# Tuning a nanobody against a bacterial cupin

The target is a bacterial cupin type-2 domain-containing protein.

Target sequence: MALQFFQGYFTSLSEVMDDVKRNATWPTTFVSPPSPGLEPHWHADEVHAYIMEGETDFLDVDSGIRTPVSAGDKVVVPARTLHAEGAVKDKVVYILALPEALAPDDFLKMQEPGALQ

Starting nanobody, numbered sequentially along the chain: QVQLVESGGGLVQAGGSLRLSCAASGRISSNYWMGWYRQAPGKQRELVAAILGSWMKMYGDFVKGRFTISRGNAKNTVYLQMNSLSVEDTAVYYCAAALAGGFSVSGFLPEDYSYWGQGTQVTVSS

The two are predicted to dock like this:
Amino acid sequence: MALQFFQGYFTSLSEVMDDVKRNATWPTTFVSPPSPGLEPHWHADEVHAYIMEGETDFLDVDSGIRTPVSAGDKVVVPARTLHAEGAVKDKVVYILALPEALAPDDFLKMQEPGALQ
Amino acid sequence: QVQLVESGGGLVQAGGSLRLSCAASGRISSNYWMGWYRQAPGKQRELVAAILGSWMKMYGDFVKGRFTISRGNAKNTVYLQMNSLSVEDTAVYYCAAALAGGFSVSGFLPEDYSYWGQGTQVTVSS
């Protein structure tokens, strides 16, 4: 499965919330602080990431392609798909929409590559 | 609540090695970052190393392969092996823990951590 990138997908919160409703997902606001980037990992659930503010990039491990993203972009990370978020210089504000609300201990649990079968 | 207790600090000659330990009490799951920050006088706390679960590791730029973080089998103890120490490594080393946010909480900034230990002094003499 591959990461899906939608450049210039939205211009307002209303458009994001319409998309969240259309996809029947559960939205959570999440702020990424400065970071050198993450190692490759995967999630059990499909993630719809809306970039509300800031910029970063996403690595699709299978293709080896790193795609820049910024405010107004959407990324879909399919379930069980190896990826890595890149460096964050300042901050990135996301809305992260998942199939259902998760408890804090389960929220976007990062799974190691070796556990992917 | 979680309490963190550091040990293993002390005085060491430049070029030497030191191993820090941090034991957590309370509920620590595999979805927690645990890590080490350091603070020298007049400087801000900075990331030394962090580990999520037993596998995802992050190091501060200054580490340059000299330090290794690891986590015990029960996942409530983390270790920092510090090799090739220099005078610039002199600081108080703090253990910290935070529930991971998954997607973008990297354990990089001290503000991301909810629990802190008392600190252990590391002094590197020339």

Every structure and binding outcome here is a computational prediction, and none has been measured in the lab.

## Aromatic residues in CDR2 and CDR3

The first candidate is W55L+L99Y, and its predicted affinity is far lower than the starting design's. Binder W55 originally lies against target H41 and M110 through P113, while binder L99 meets target P104. The variant cannot be placed reliably. Leucine may be too small to replace the broad tryptophan ring, though the new tyrosine could also be responsible.

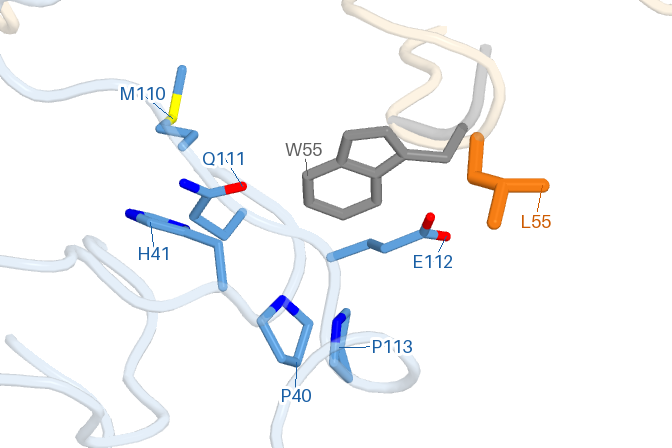
W55L overlaid on the earlier pose near target H41 and M110–P113, with the old side chain gray, the new one orange and target residues blue. Throughout, dashed lines are the polar contacts of just the one model drawn; the discussion ignores those that don't recur across predictions.

G101F+F103G is predicted to strengthen binding. Glycine at 103 gives up a largely hydrophobic patch that includes target V47, F58, Y94 and L96. Meanwhile, phenylalanine at 101 settles against target F30, F107, L108 and M110, a surface its predecessor hardly reached. Covering those nonpolar side chains plausibly outweighs the loss. This becomes the parent sequence, on which candidates are built until one improves on it.

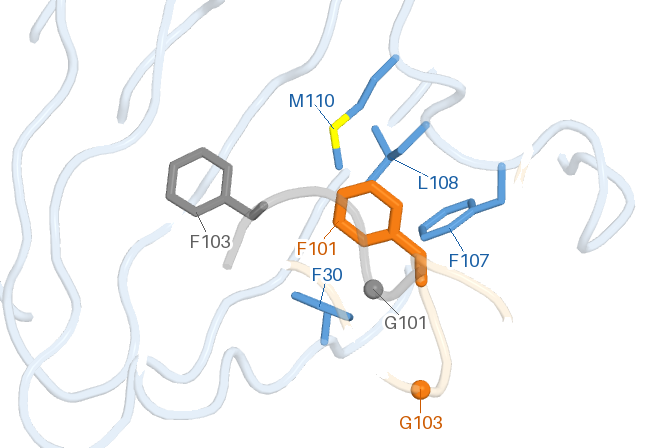
G101F+F103G near target F30, F107, L108 and M110, with the old binder overlaid on the new pose.

## Around target D105, H41 and the P33–P36 stretch

With S29Y+S106K, the modelled interaction gets much weaker. In the parent sequence, S29 hydrogen-bonds to target D105, and S106 skims target P34–P36 and L38. Larger side chains may not fit these sites, but there is no dependable pose to show it.

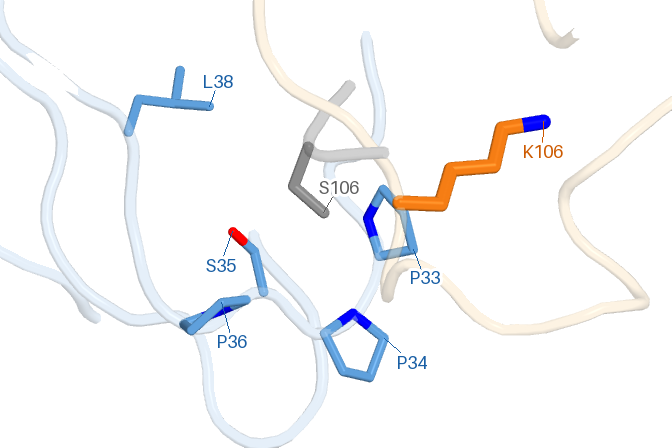
S106K overlaid on the earlier pose, beside target P33–P36 and L38.

R27N+W55N is predicted to destabilize the complex severely. Binder R27 only brushes target D105, whereas W55 spans target H41 and M110–P113. The variant's placement is uncertain, but trading that large ring for a small polar amide seems the likelier cause.

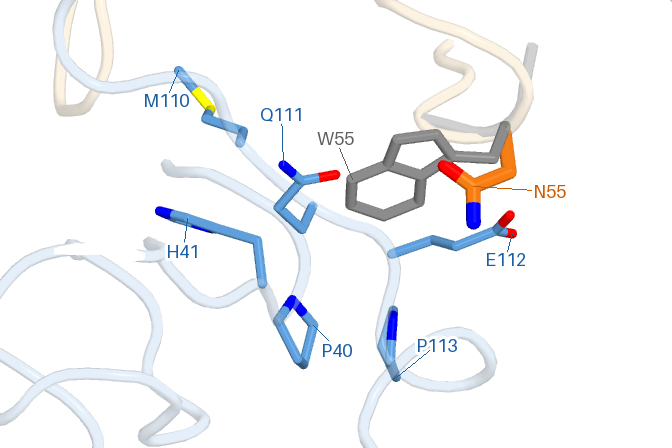
W55N overlaid on the earlier pose, beside target H41 and M110–P113.

For A100P+S106N, predicted affinity decreases. Both positions previously made little contact; now the proline meets target P104 and the asparagine meets target P33. However, binder S30 loses its hydrogen bond to target K109, and binder M56 and F101 leave target E39 and F30, respectively. The new contacts apparently cost more than they provide.

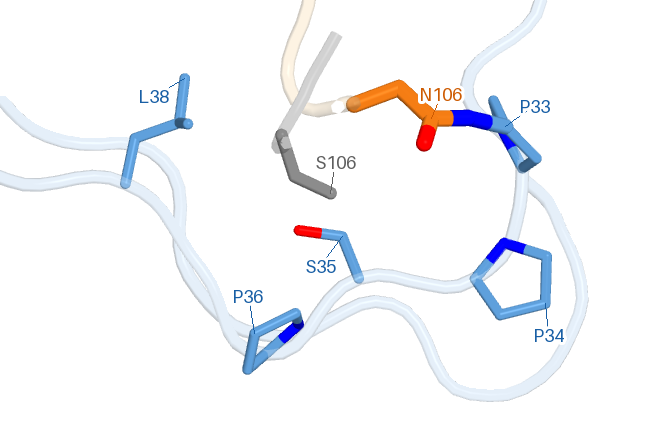
S106N beside target P33–P36 and L38.

## CDR3 and its neighboring loops

A98W+G103F makes the modelled interaction much stronger. Direct contacts do not explain this: W98, like the alanine, has no persistent target contact, and the restored F103 merely grazes target T29. The binder shifts, bringing its W33, L47 and Y113 onto target L38, P36 and P104, respectively, while its V105 disengages. The larger residues may act by reshaping CDR3. Both enter the parent sequence.

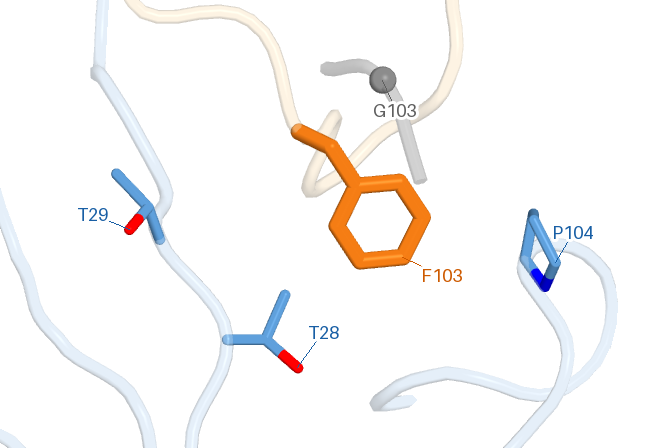
G103F near target T28, T29 and P104, with the old binder overlaid on the new pose.

With W33Y+L52V, predicted affinity drops sharply. Binder W33 bridges target L38 and M110, but tyrosine keeps only M110. Valine at 52 scarcely reaches that methionine, which leucine rested against, and binder F101 loses it too. Shrinking these side chains probably loosens the hydrophobic cluster.

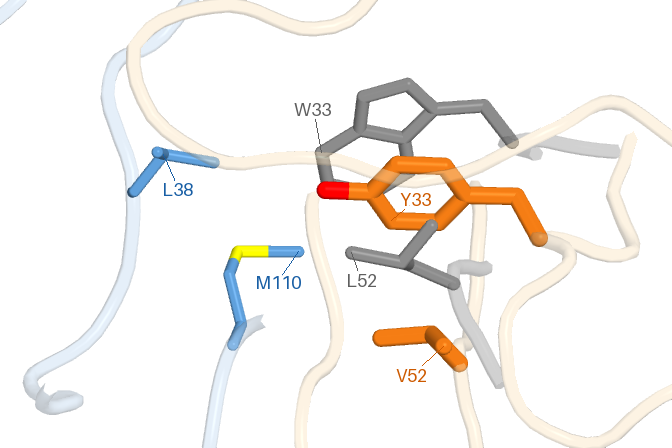
W33Y+L52V beside target L38 and M110.

W55H+Y113I is predicted to weaken binding greatly. It replaces the tryptophan covering target H41 and M110–P113 and the tyrosine lying on target P104, leaving no trustworthy pose. Broad aromatic faces pair well with proline rings, so either loss could matter.

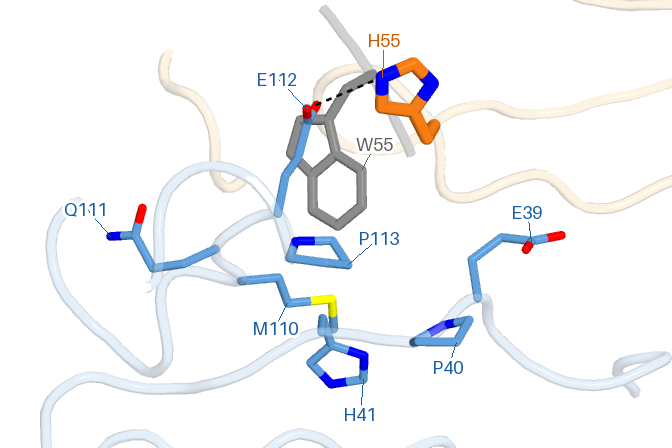
W55H beside target E39–H41 and M110–P113.

L109I+Y113H gives a much lower predicted affinity. Histidine still meets target P104, while position 109 loses a faint touch on target P33. The pose moves, and despite a new backbone hydrogen bond between binder G102 and target L108, binder S29 and N31 lose theirs to target D105 and P104. The cost may therefore arise indirectly, in CDR1.

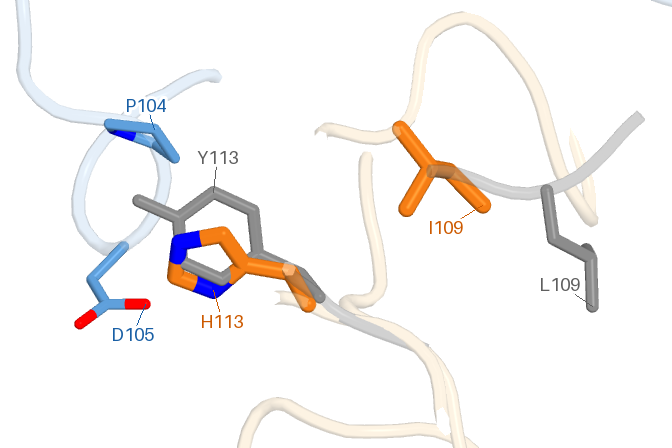
L109I+Y113H near target P104 and D105, with the old binder overlaid on the new pose.

## Facing target F30, V31 and P104–M110

With S29R+S104T, the modelled interaction weakens substantially. Arginine turns the serine's hydrogen bond with target D105 into a salt bridge, and threonine firms up a marginal contact with target V31. Both look attractive, but binder N31 loses its hydrogen bond to the backbone of target F107. That may contribute, although the contacts do not fully explain so large a drop.

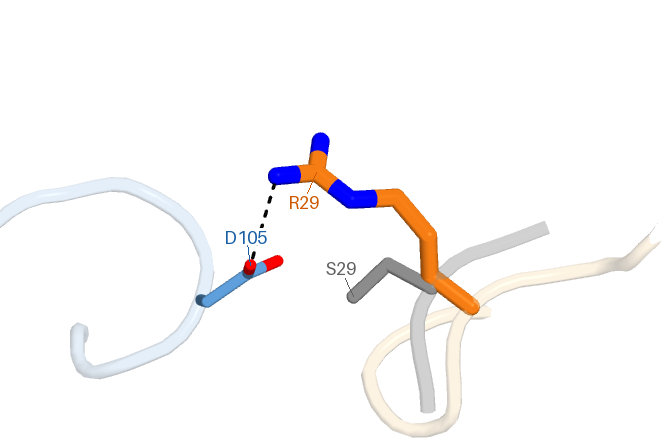
S29R beside target D105.

A100L+V105L is predicted to destabilize the complex markedly. Where the smaller residues made little or no contact, L100 now presses on target M110 and L105 brushes target V31. Binder Y113, however, comes off target P104, suggesting that extra bulk here disturbs the rest of CDR3.

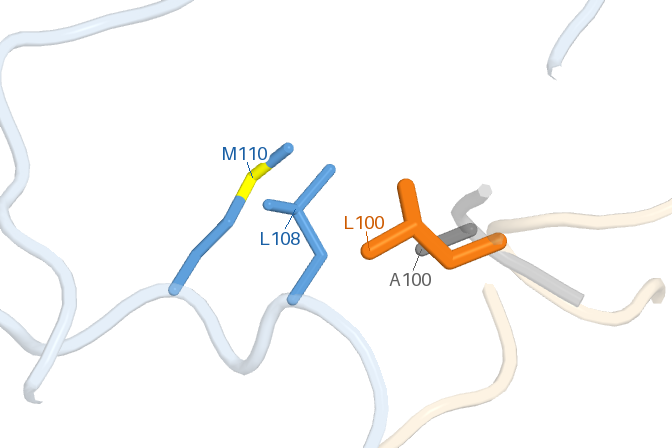
A100L beside target L108 and M110.

For N31E+F101I, predicted affinity falls steeply. Glutamate gains a salt bridge to target K109 but cannot donate asparagine's hydrogen bonds to the backbone of target P104 and F107. Isoleucine keeps only target F107, where phenylalanine also reached F30, H43, L108 and M110. Either substitution could account for the decline.

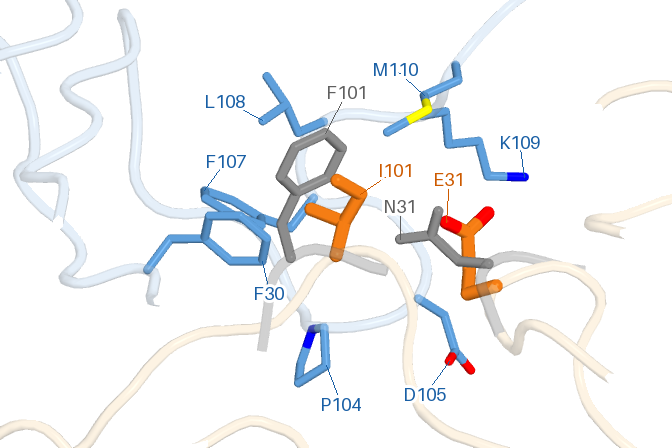
N31E+F101I near target F30, P104, D105 and F107–M110.

F103Q+L109A leaves predicted affinity essentially unchanged, and the parent sequence stays. Only glancing contacts with target T29 and P33 disappear, so both side chains seem dispensable in this pose. That hints that W98 drove the earlier gain, though it is never tested alone.

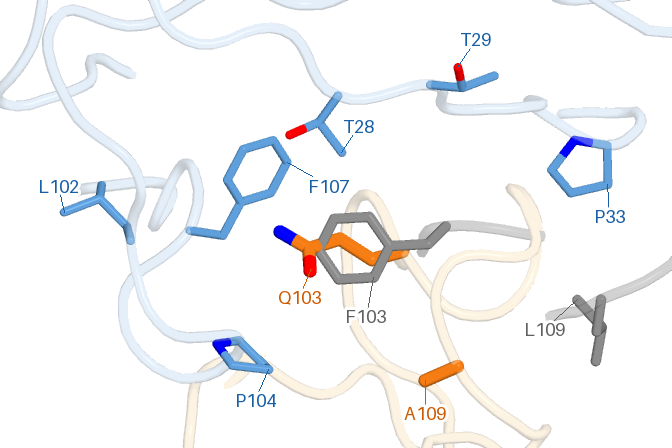
F103Q+L109A near target T29, P33, P104 and F107.

The candidate F101M+S104D has lower predicted affinity. Methionine preserves contact with target F30, L108 and M110 but misses H43 and F107, perhaps because a flexible chain fills this site less well than a ring. Aspartate loses the serine's light touch on target V31, and binder S29 no longer hydrogen-bonds to target D105.

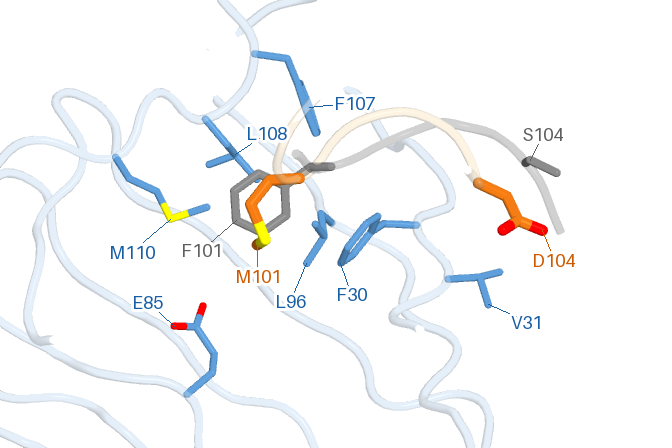
F101M+S104D near target F30, V31, F107, L108 and M110.

A100P+G102Q is predicted to weaken binding considerably. Glutamine rests on target V31, which glycine only skimmed, and proline retains just a faint contact with target F30. Neighboring binder F101 loses target L108 and M110. Adding proline and removing glycine both restrict the backbone, which may keep that ring from seating.

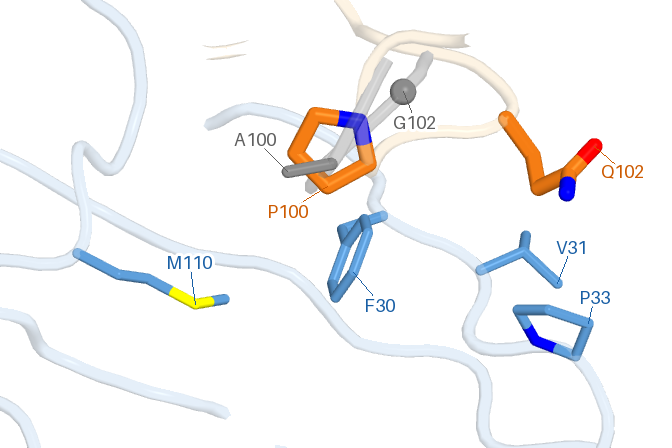
A100P+G102Q beside target F30, V31, P33 and M110.

With Y32D+F103S, the modelled interaction gets far weaker. The original rings only graze target D105 and T29, and their replacements make no lasting contact. Yet the pose shifts, and binder S29 and N31 lose their interactions with target D105. Since glutamine was tolerated at 103, Y32D is the stronger suspect, possibly through lost loop support or repulsion from target D105.

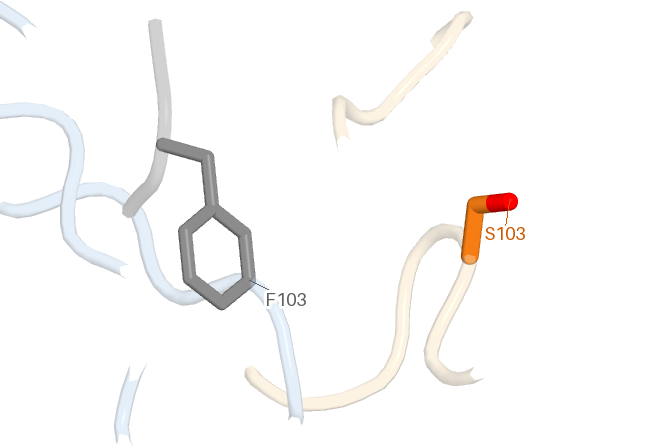
F103S, with the old binder overlaid on the new pose.

## The interface as a whole

The best design comes from the A98W+G103F candidate, with far higher predicted affinity than the start. Because position 103 returns to phenylalanine, its net substitutions are A98W+G101F.

Final sequence: QVQLVESGGGLVQAGGSLRLSCAASGRISSNYWMGWYRQAPGKQRELVAAILGSWMKMYGDFVKGRFTISRGNAKNTVYLQMNSLSVEDTAVYYCAAWLAFGFSVSGFLPEDYSYWGQGTQVTVSS

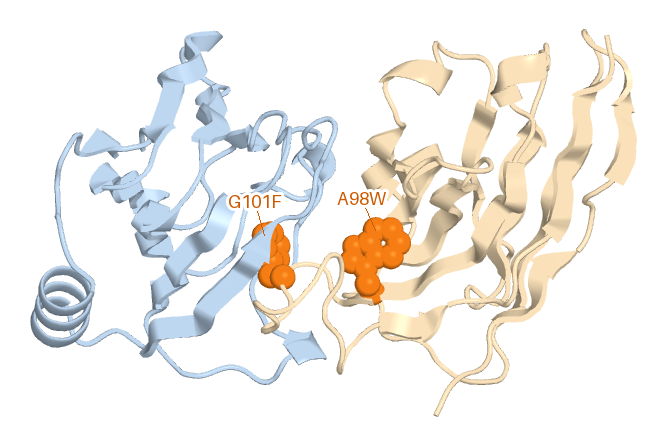
The final complex, with the target pale blue, the binder pale orange and side chains that differ from the start as orange spheres.

The predictions favor large hydrophobic side chains around target M110. On the binder, that means phenylalanine at 101 reaching target F30, H43, F107 and L108, tryptophan at 55 along target H41 and M110–P113, and W33 and L52 completing the cluster. They also favor keeping binder Y113 against target P104, and W98 as a possible support for CDR3. In CDR1, they favor small, neutral hydrogen-bonding residues: S29 for target D105, S30 for target K109 and N31 for the target backbone.

Because substitutions come in pairs, these individual roles remain inferences. Binder positions 103 and 109 appear to have some latitude. Otherwise, the predictions argue against shrinking the interface aromatics, adding charge at 29, 31 or 32, crowding or stiffening the loop beside F101, and trading established contacts for a new salt bridge.